# Side-chain substitutions in a minibinder against a gammaproteobacterial orphan protein

The surface covered by this binder was mostly helical, with a loop along one side, and combined tryptophans, leucines and a cysteine with charged and polar groups. It belongs to an orphan protein from Gammaproteobacteria, and the sequence shown may be just one domain. The 64-residue minibinder met it mainly through its second and third helices. All structures and outcomes here were computed, and none was measured at the bench.

Target sequence: MNNIELSESGNKLAEEIDRLACDYHIKSDQHEILKWEASILWAKSKDLIEDCGLLETLKDSTLLSKWGSYLVKEIPEVAIKVEEFHQHYNRIKSR

Starting binder: SRRKRRLIREAVRLIREILRRAKGQRPRIYFFKEVEKYVESGELNEKKLEKLIKNLKKVLRKMQ

Each variant was made from, and compared with, the best design so far, called the parent. All substitutions were in the binder.

## 1. Positions 28 and 38

The first variant combined R to E at position 28 with Y to F at position 38, both in helix 2. R28 had rested on target W42, near the like-charged K46, while Y38 lay against target L58, S61 and L63.

Predicted binding was much weaker, and no reliable pose emerged. The charge reversal and the missing hydroxyl came together, so neither could be blamed individually.

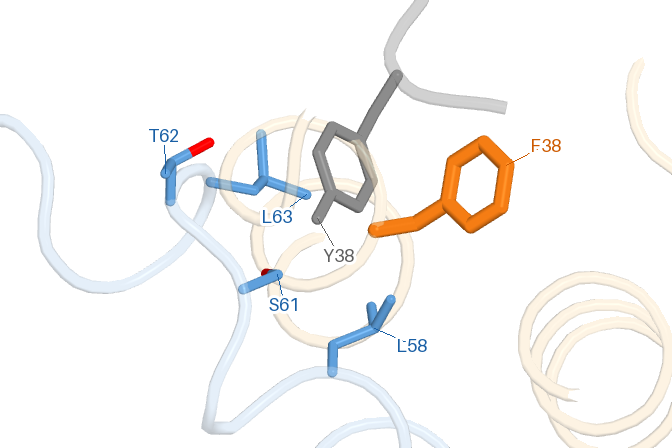
Y to F at position 38, laid onto the parent's pose near target L58, S61, T62 and L63, with the old side chain gray, the new one orange and target residues blue. Here and below, any dashes link polar atoms that lie close in one sampled model; the text follows the consensus of the predictions, so the two can differ.

## 2. Positions 31 and 62

F to Q at position 31 was paired with K to R at position 62. F31, in helix 2, had sat among target W36, S39, I40, W42, A43, L54 and L55. K62, in helix 3, had touched target E50 and C52.

The result was a large predicted loss, with the binder's placement uncertain. A polar amide in such greasy surroundings was a plausible cause, although the arginine was not tested separately.

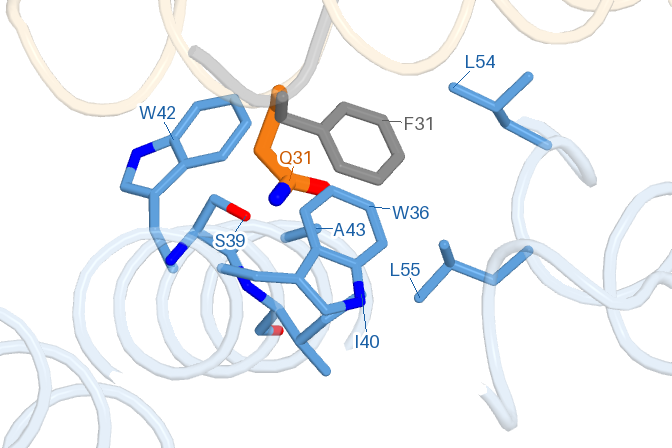
F to Q at position 31, overlaid on the parent's pose among target W36, S39, I40, W42, A43, L54 and L55.

## 3. Position 34

E to D at position 34 shortened a helix 2 side chain that had leaned on target W36.

This variant ranked far lower and had no dependable pose. Aspartate keeps the charge but has less reach and is a poorer helix former, and either difference may have mattered.

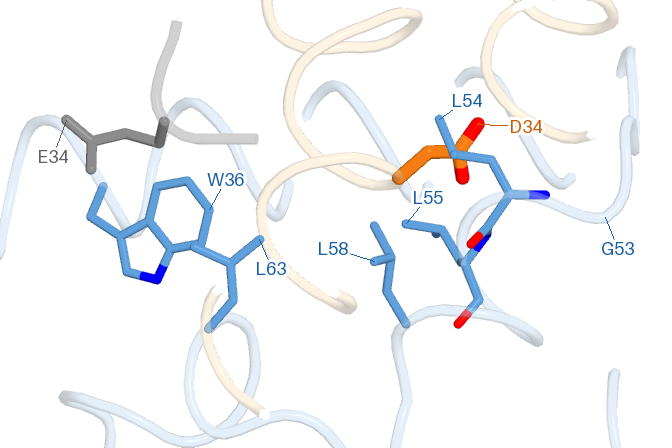
E to D at position 34, superposed on the parent's pose with target W36, L54, L55, L58 and L63.

## 4. Positions 28 and 30

Here R to A at position 28 came with Y to I at position 30. The arginine had contacted target W42, and the tyrosine had covered target K35 and W36.

The pair was expected to hurt badly, and the complex could not be modelled with confidence. Both substitutions removed surface that had lain against a tryptophan, a possible explanation that did not single out either one.

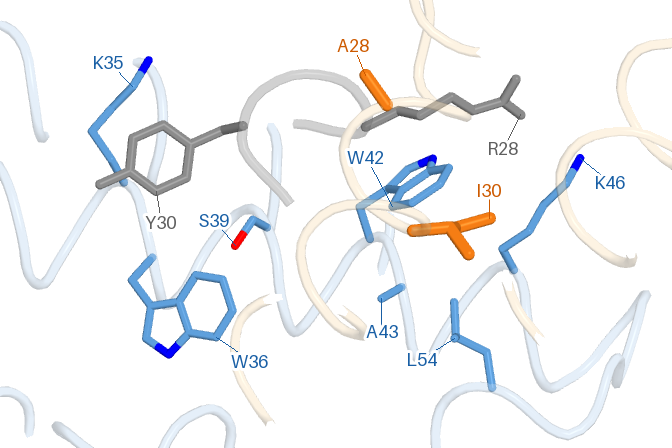
R to A at position 28 and Y to I at position 30, laid onto the parent's pose near target K35, W36, W42 and K46.

## 5. Position 31

F to Y at position 31 added a hydroxyl to the ring enclosed by target W42, A43, L54, L55 and their neighbours.

Predicted binding weakened sharply, leaving no trustworthy pose. The pocket may have lacked either room for the extra oxygen or a hydrogen-bond partner to repay its burial.

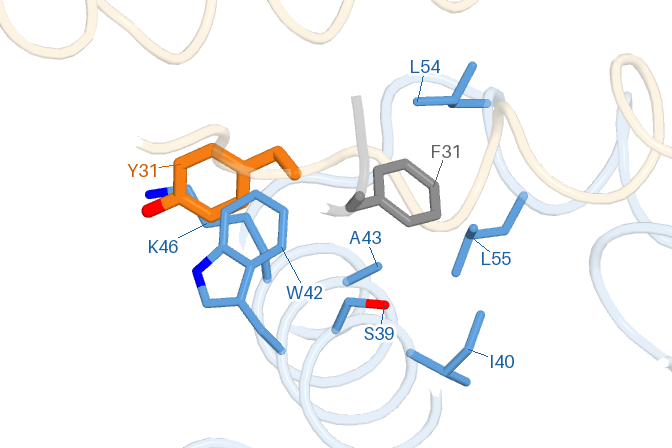
F to Y at position 31, overlaid on the parent's pose beside target S39, I40, W42, A43, L54 and L55.

## 6. Position 26

R to A at position 26 truncated a helix 2 residue that had formed a salt bridge with target D18, close to the positive target K35.

The ranking was essentially unchanged, and the parent was kept. Alanine only grazed D18, so the salt bridge appeared dispensable, perhaps because repulsion from K35 had offset its benefit.

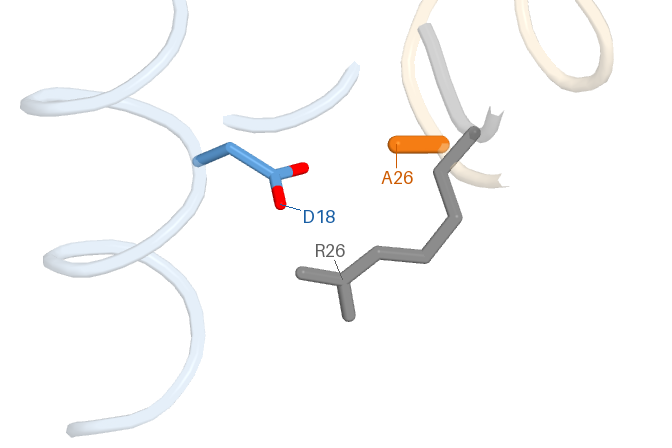
R to A at position 26, shown with target D18.

## 7. Position 58

K to L at position 58 replaced a helix 3 lysine that had rested against C52 in the target's loop.

A large predicted loss followed, without a credible pose. Leucine would ordinarily suit a cysteine neighbour, so that contact did not explain the result. The lysine's charge or shape might have mattered.

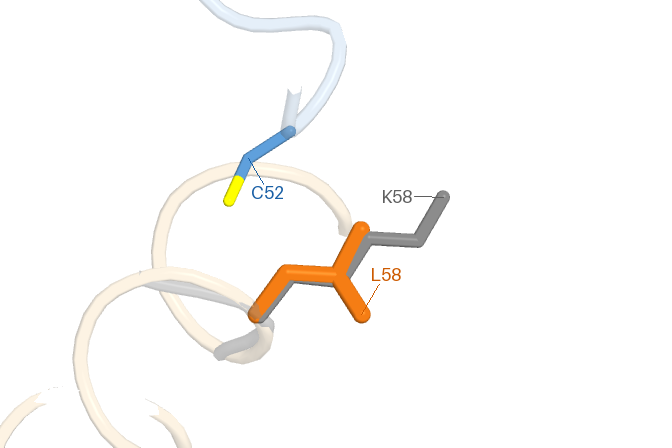
K to L at position 58, superposed on the parent's pose next to target C52.

## 8. Position 58

K to M at position 58 exchanged the same lysine on target C52 for an unbranched, neutral side chain.

It too ranked far below the parent and could not be placed reliably. Because methionine roughly preserves lysine's shape, the missing charge became the likelier explanation for both variants. Target E50 and D51 make this loop acidic, though the lysine had shown no salt bridge.

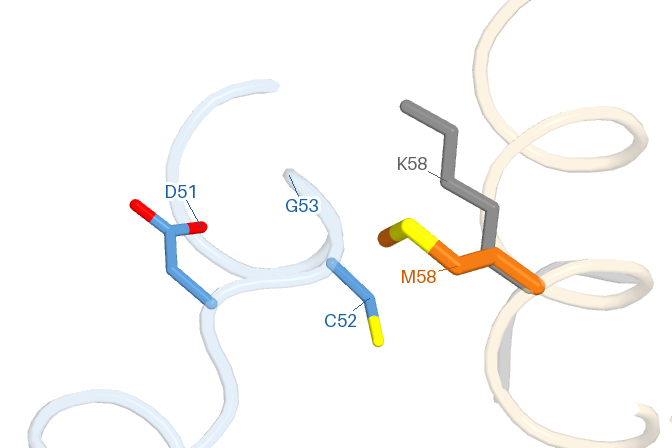
K to M at position 58, laid onto the parent's pose by target D51, C52 and G53.

## 9. Position 26

R to K at position 26 kept a positive charge where the arginine had paired with target D18, near target K35.

Predicted binding was far weaker, and the pose was unresolved. Since alanine had been tolerated, a lost salt bridge could not account for this, and the contacts offered no clear reason.

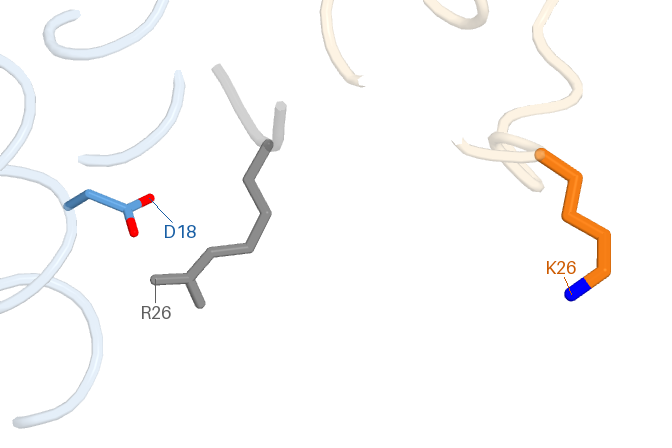
R to K at position 26, overlaid on the parent's pose with target D18.

## 10. Position 31

F to V at position 31 put a small, branched hydrophobe in place of the ring that had reached target W36, W42, L54 and L55.

The substitution was expected to hurt severely, and no convincing pose was found. Valine probably left the pocket underfilled. Together with the tyrosine result, this suggested a need for both the right size and a nonpolar surface.

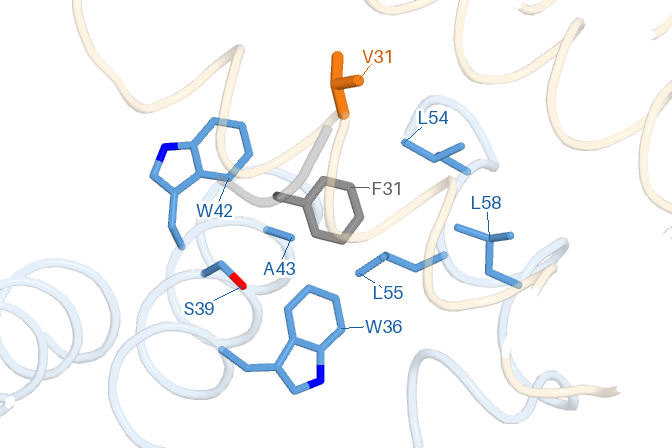
F to V at position 31, superposed on the parent's pose among target W36, S39, W42, A43, L54, L55 and L58.

## 11. Position 32

F to Q at position 32 changed the adjacent ring in helix 2, which had nestled against target W42 and L54.

This brought a large predicted loss and an uncertain placement. Glutamine presumably could not cover tryptophan and leucine as well as a flat, nonpolar ring had.

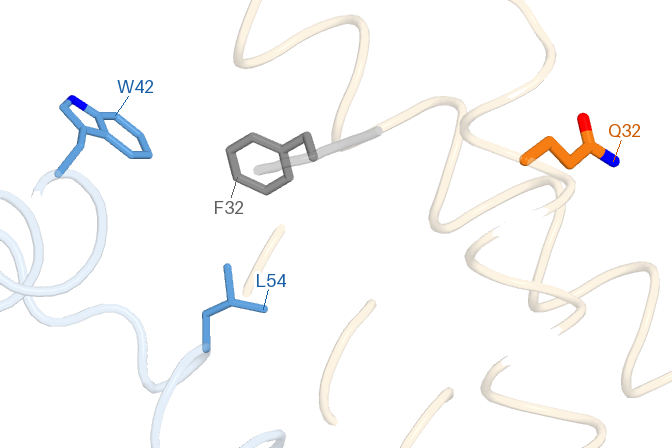
F to Q at position 32, laid onto the parent's pose beside target W42 and L54.

## 12. Position 55

N to Y at position 55 enlarged a helix 3 residue that had fitted against target C52, G53 and L54, hydrogen-bonding to the G53 backbone and to T57.

The variant ranked lower, though by less than the earlier losses, and lacked a reliable pose. A bulky phenol probably could not reproduce the compact amide's hydrogen bonds so close to the loop.

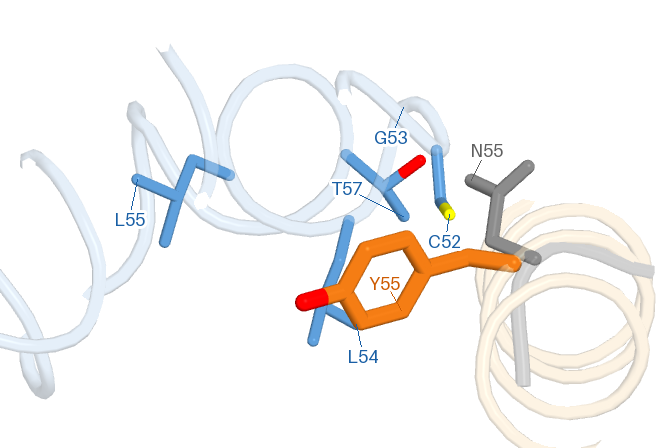
N to Y at position 55, overlaid on the parent's pose with target C52, G53, L54, L55 and T57.

## 13. Position 51

K to R at position 51 altered a helix 3 side chain that had touched target T57.

Predicted binding was much weaker, with no well-defined pose. The charge was conserved, and the modest contact with T57 did not explain so large an effect.

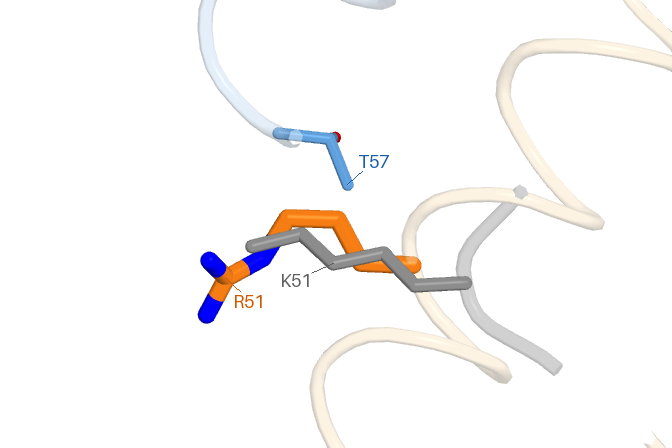
K to R at position 51, shown with target T57.

## 14. Positions 31 and 38

F to K at position 31 was combined with Y to F at position 38. F31 had occupied the pocket by target W42 and L55, and Y38 had contacted target L58, S61 and L63.

The combination ranked far lower, and its placement was unreliable. Burying a charge is costly, and the other results at position 31 made the lysine the likelier culprit, but the position 38 substitution was never isolated.

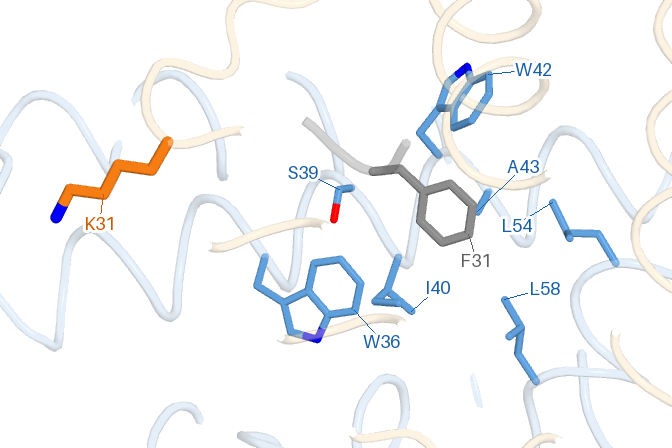
F to K at position 31, superposed on the parent's pose among target W36, S39, I40, W42, A43, L54 and L58.

## 15. Position 62

K to F at position 62 introduced an aromatic ring where the lysine had lain against target E50 and C52.

This gave a predicted gain, and the variant became the parent. F62 touched the same residues, probably offering a broader nonpolar face to the cysteine and the glutamate's carbon chain. Binder N55 shifted its backbone hydrogen bond from target G53 to C52. Binder R26 lost its salt bridge with target D18, and binder K51 lost contact with target T57.

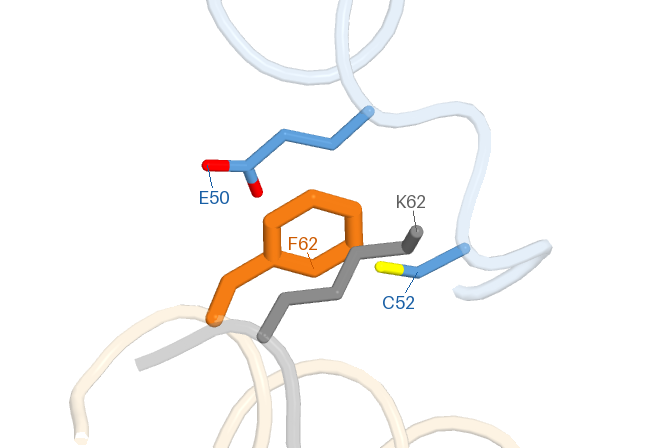
K to F at position 62, shown with target E50 and C52.

## 16. Position 28

R to M at position 28 was made in the parent carrying F62. The arginine had rested on target W42, close to the positive target K46.

Predicted binding was much stronger, and M28 was carried forward. Methionine stayed on W42, likely keeping useful packing while removing the charge repulsion. Alanine and glutamate had also removed the positive charge, but they offer less nonpolar surface, and each had come with a second substitution.

Binder R26 regained its salt bridge with target D18 and was no longer close to target K35. Binder P27 picked up target A38, while binder F31 lost target W36.

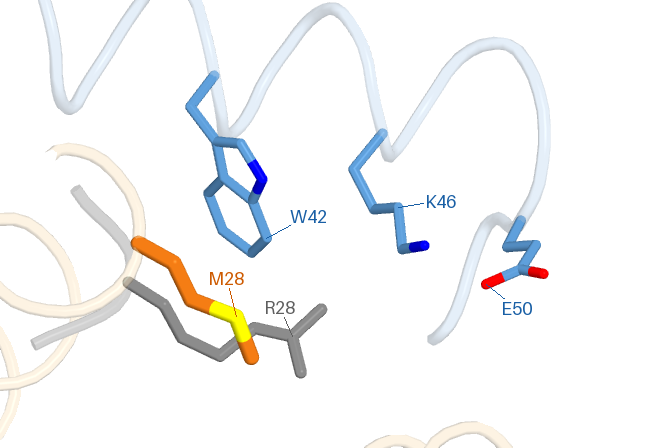
R to M at position 28, shown with target W42, K46 and E50.

## 17. Positions 38 and 48

Y to T at position 38 was paired with K to M at position 48, in the parent carrying M28 and F62. Y38 had contacted target L58 and S61, and K48, in helix 3, had hydrogen-bonded to the backbone of target T57.

The variant ranked higher, so both substitutions were kept. T38 only brushed target S61 and L63, and M48 hardly reached target T57. Binder V35 now contacted target L63, while binder F31 lost target I40. A smaller residue at 38 may have let helix 2 settle differently, but neither substitution could be credited alone.

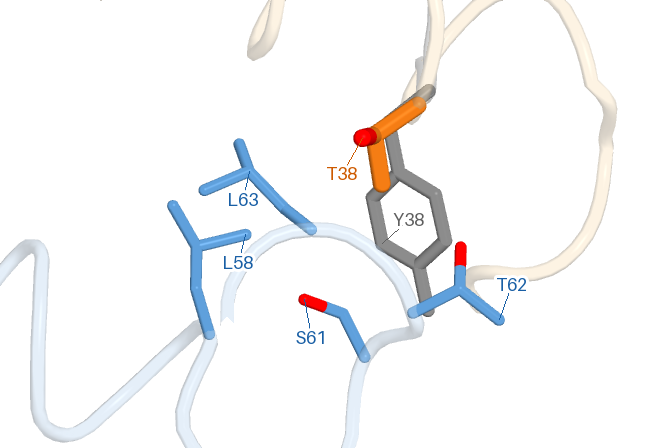
Y to T at position 38, shown with target L58, S61, T62 and L63.

## 18. Position 35

V to F at position 35 enlarged the helix 2 residue that had just come into contact with target L63.

The outcome was a large predicted loss, so the valine stayed. The ring lay against target L54 and L58 instead of L63, and binder N55 lost its packing on target L54. The extra bulk probably disturbed the neighbouring fit despite making hydrophobic contacts of its own.

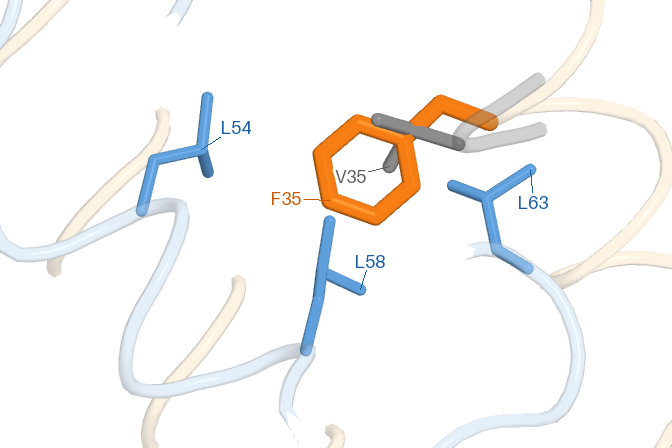
V to F at position 35, shown with target L54, L58 and L63.

## What this target wants from a binder

The best design was variant 17, carrying M28, T38, M48 and F62. It ranked far above the start, and its interface was predicted with confidence.

Best design: SRRKRRLIREAVRLIREILRRAKGQRPMIYFFKEVEKTVESGELNEKMLEKLIKNLKKVLRFMQ

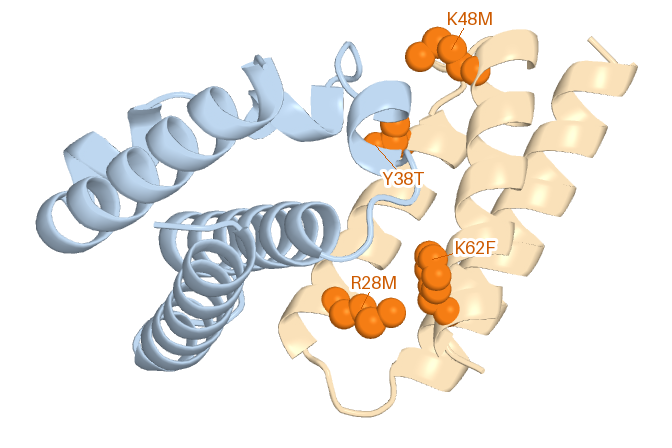
The final complex, with the target pale blue, the binder pale orange and side chains that differ from the start as orange spheres.

The predictions favored a nonpolar core on helix 2. Binder F31 finished against target S39, W42, A43, L55 and L63, and every replacement tried lost ground. Binder F32 covered target W42 and L54, while binder P27 and M28 also lay on W42. Position 28 did better long and neutral than positive, and position 35 did better with a compact valine against target L63.

Along the target's loop, the predictions favored a small hydrogen-bonding amide at binder position 55, lysines at 51 and 58, and an aromatic ring at 62 over target E50 and C52. Position 34 preferred glutamate, which ended up on target W36 and L63 with a salt bridge to K66. Binder Y30 and E43 hydrogen-bonded to target D18 and T62, respectively, but their value was not isolated. Position 26 accepted arginine or alanine, and T38 and M48 were supported only as a pair.

The predictions argued against polar or undersized residues in the phenylalanine core, positive charge beside target K46, neutral replacements at binder position 58, and large rings at 35 or 55. Even conservative substitutions at 26, 34 and 51 brought large predicted losses, so chemical similarity was a poor guide on this surface.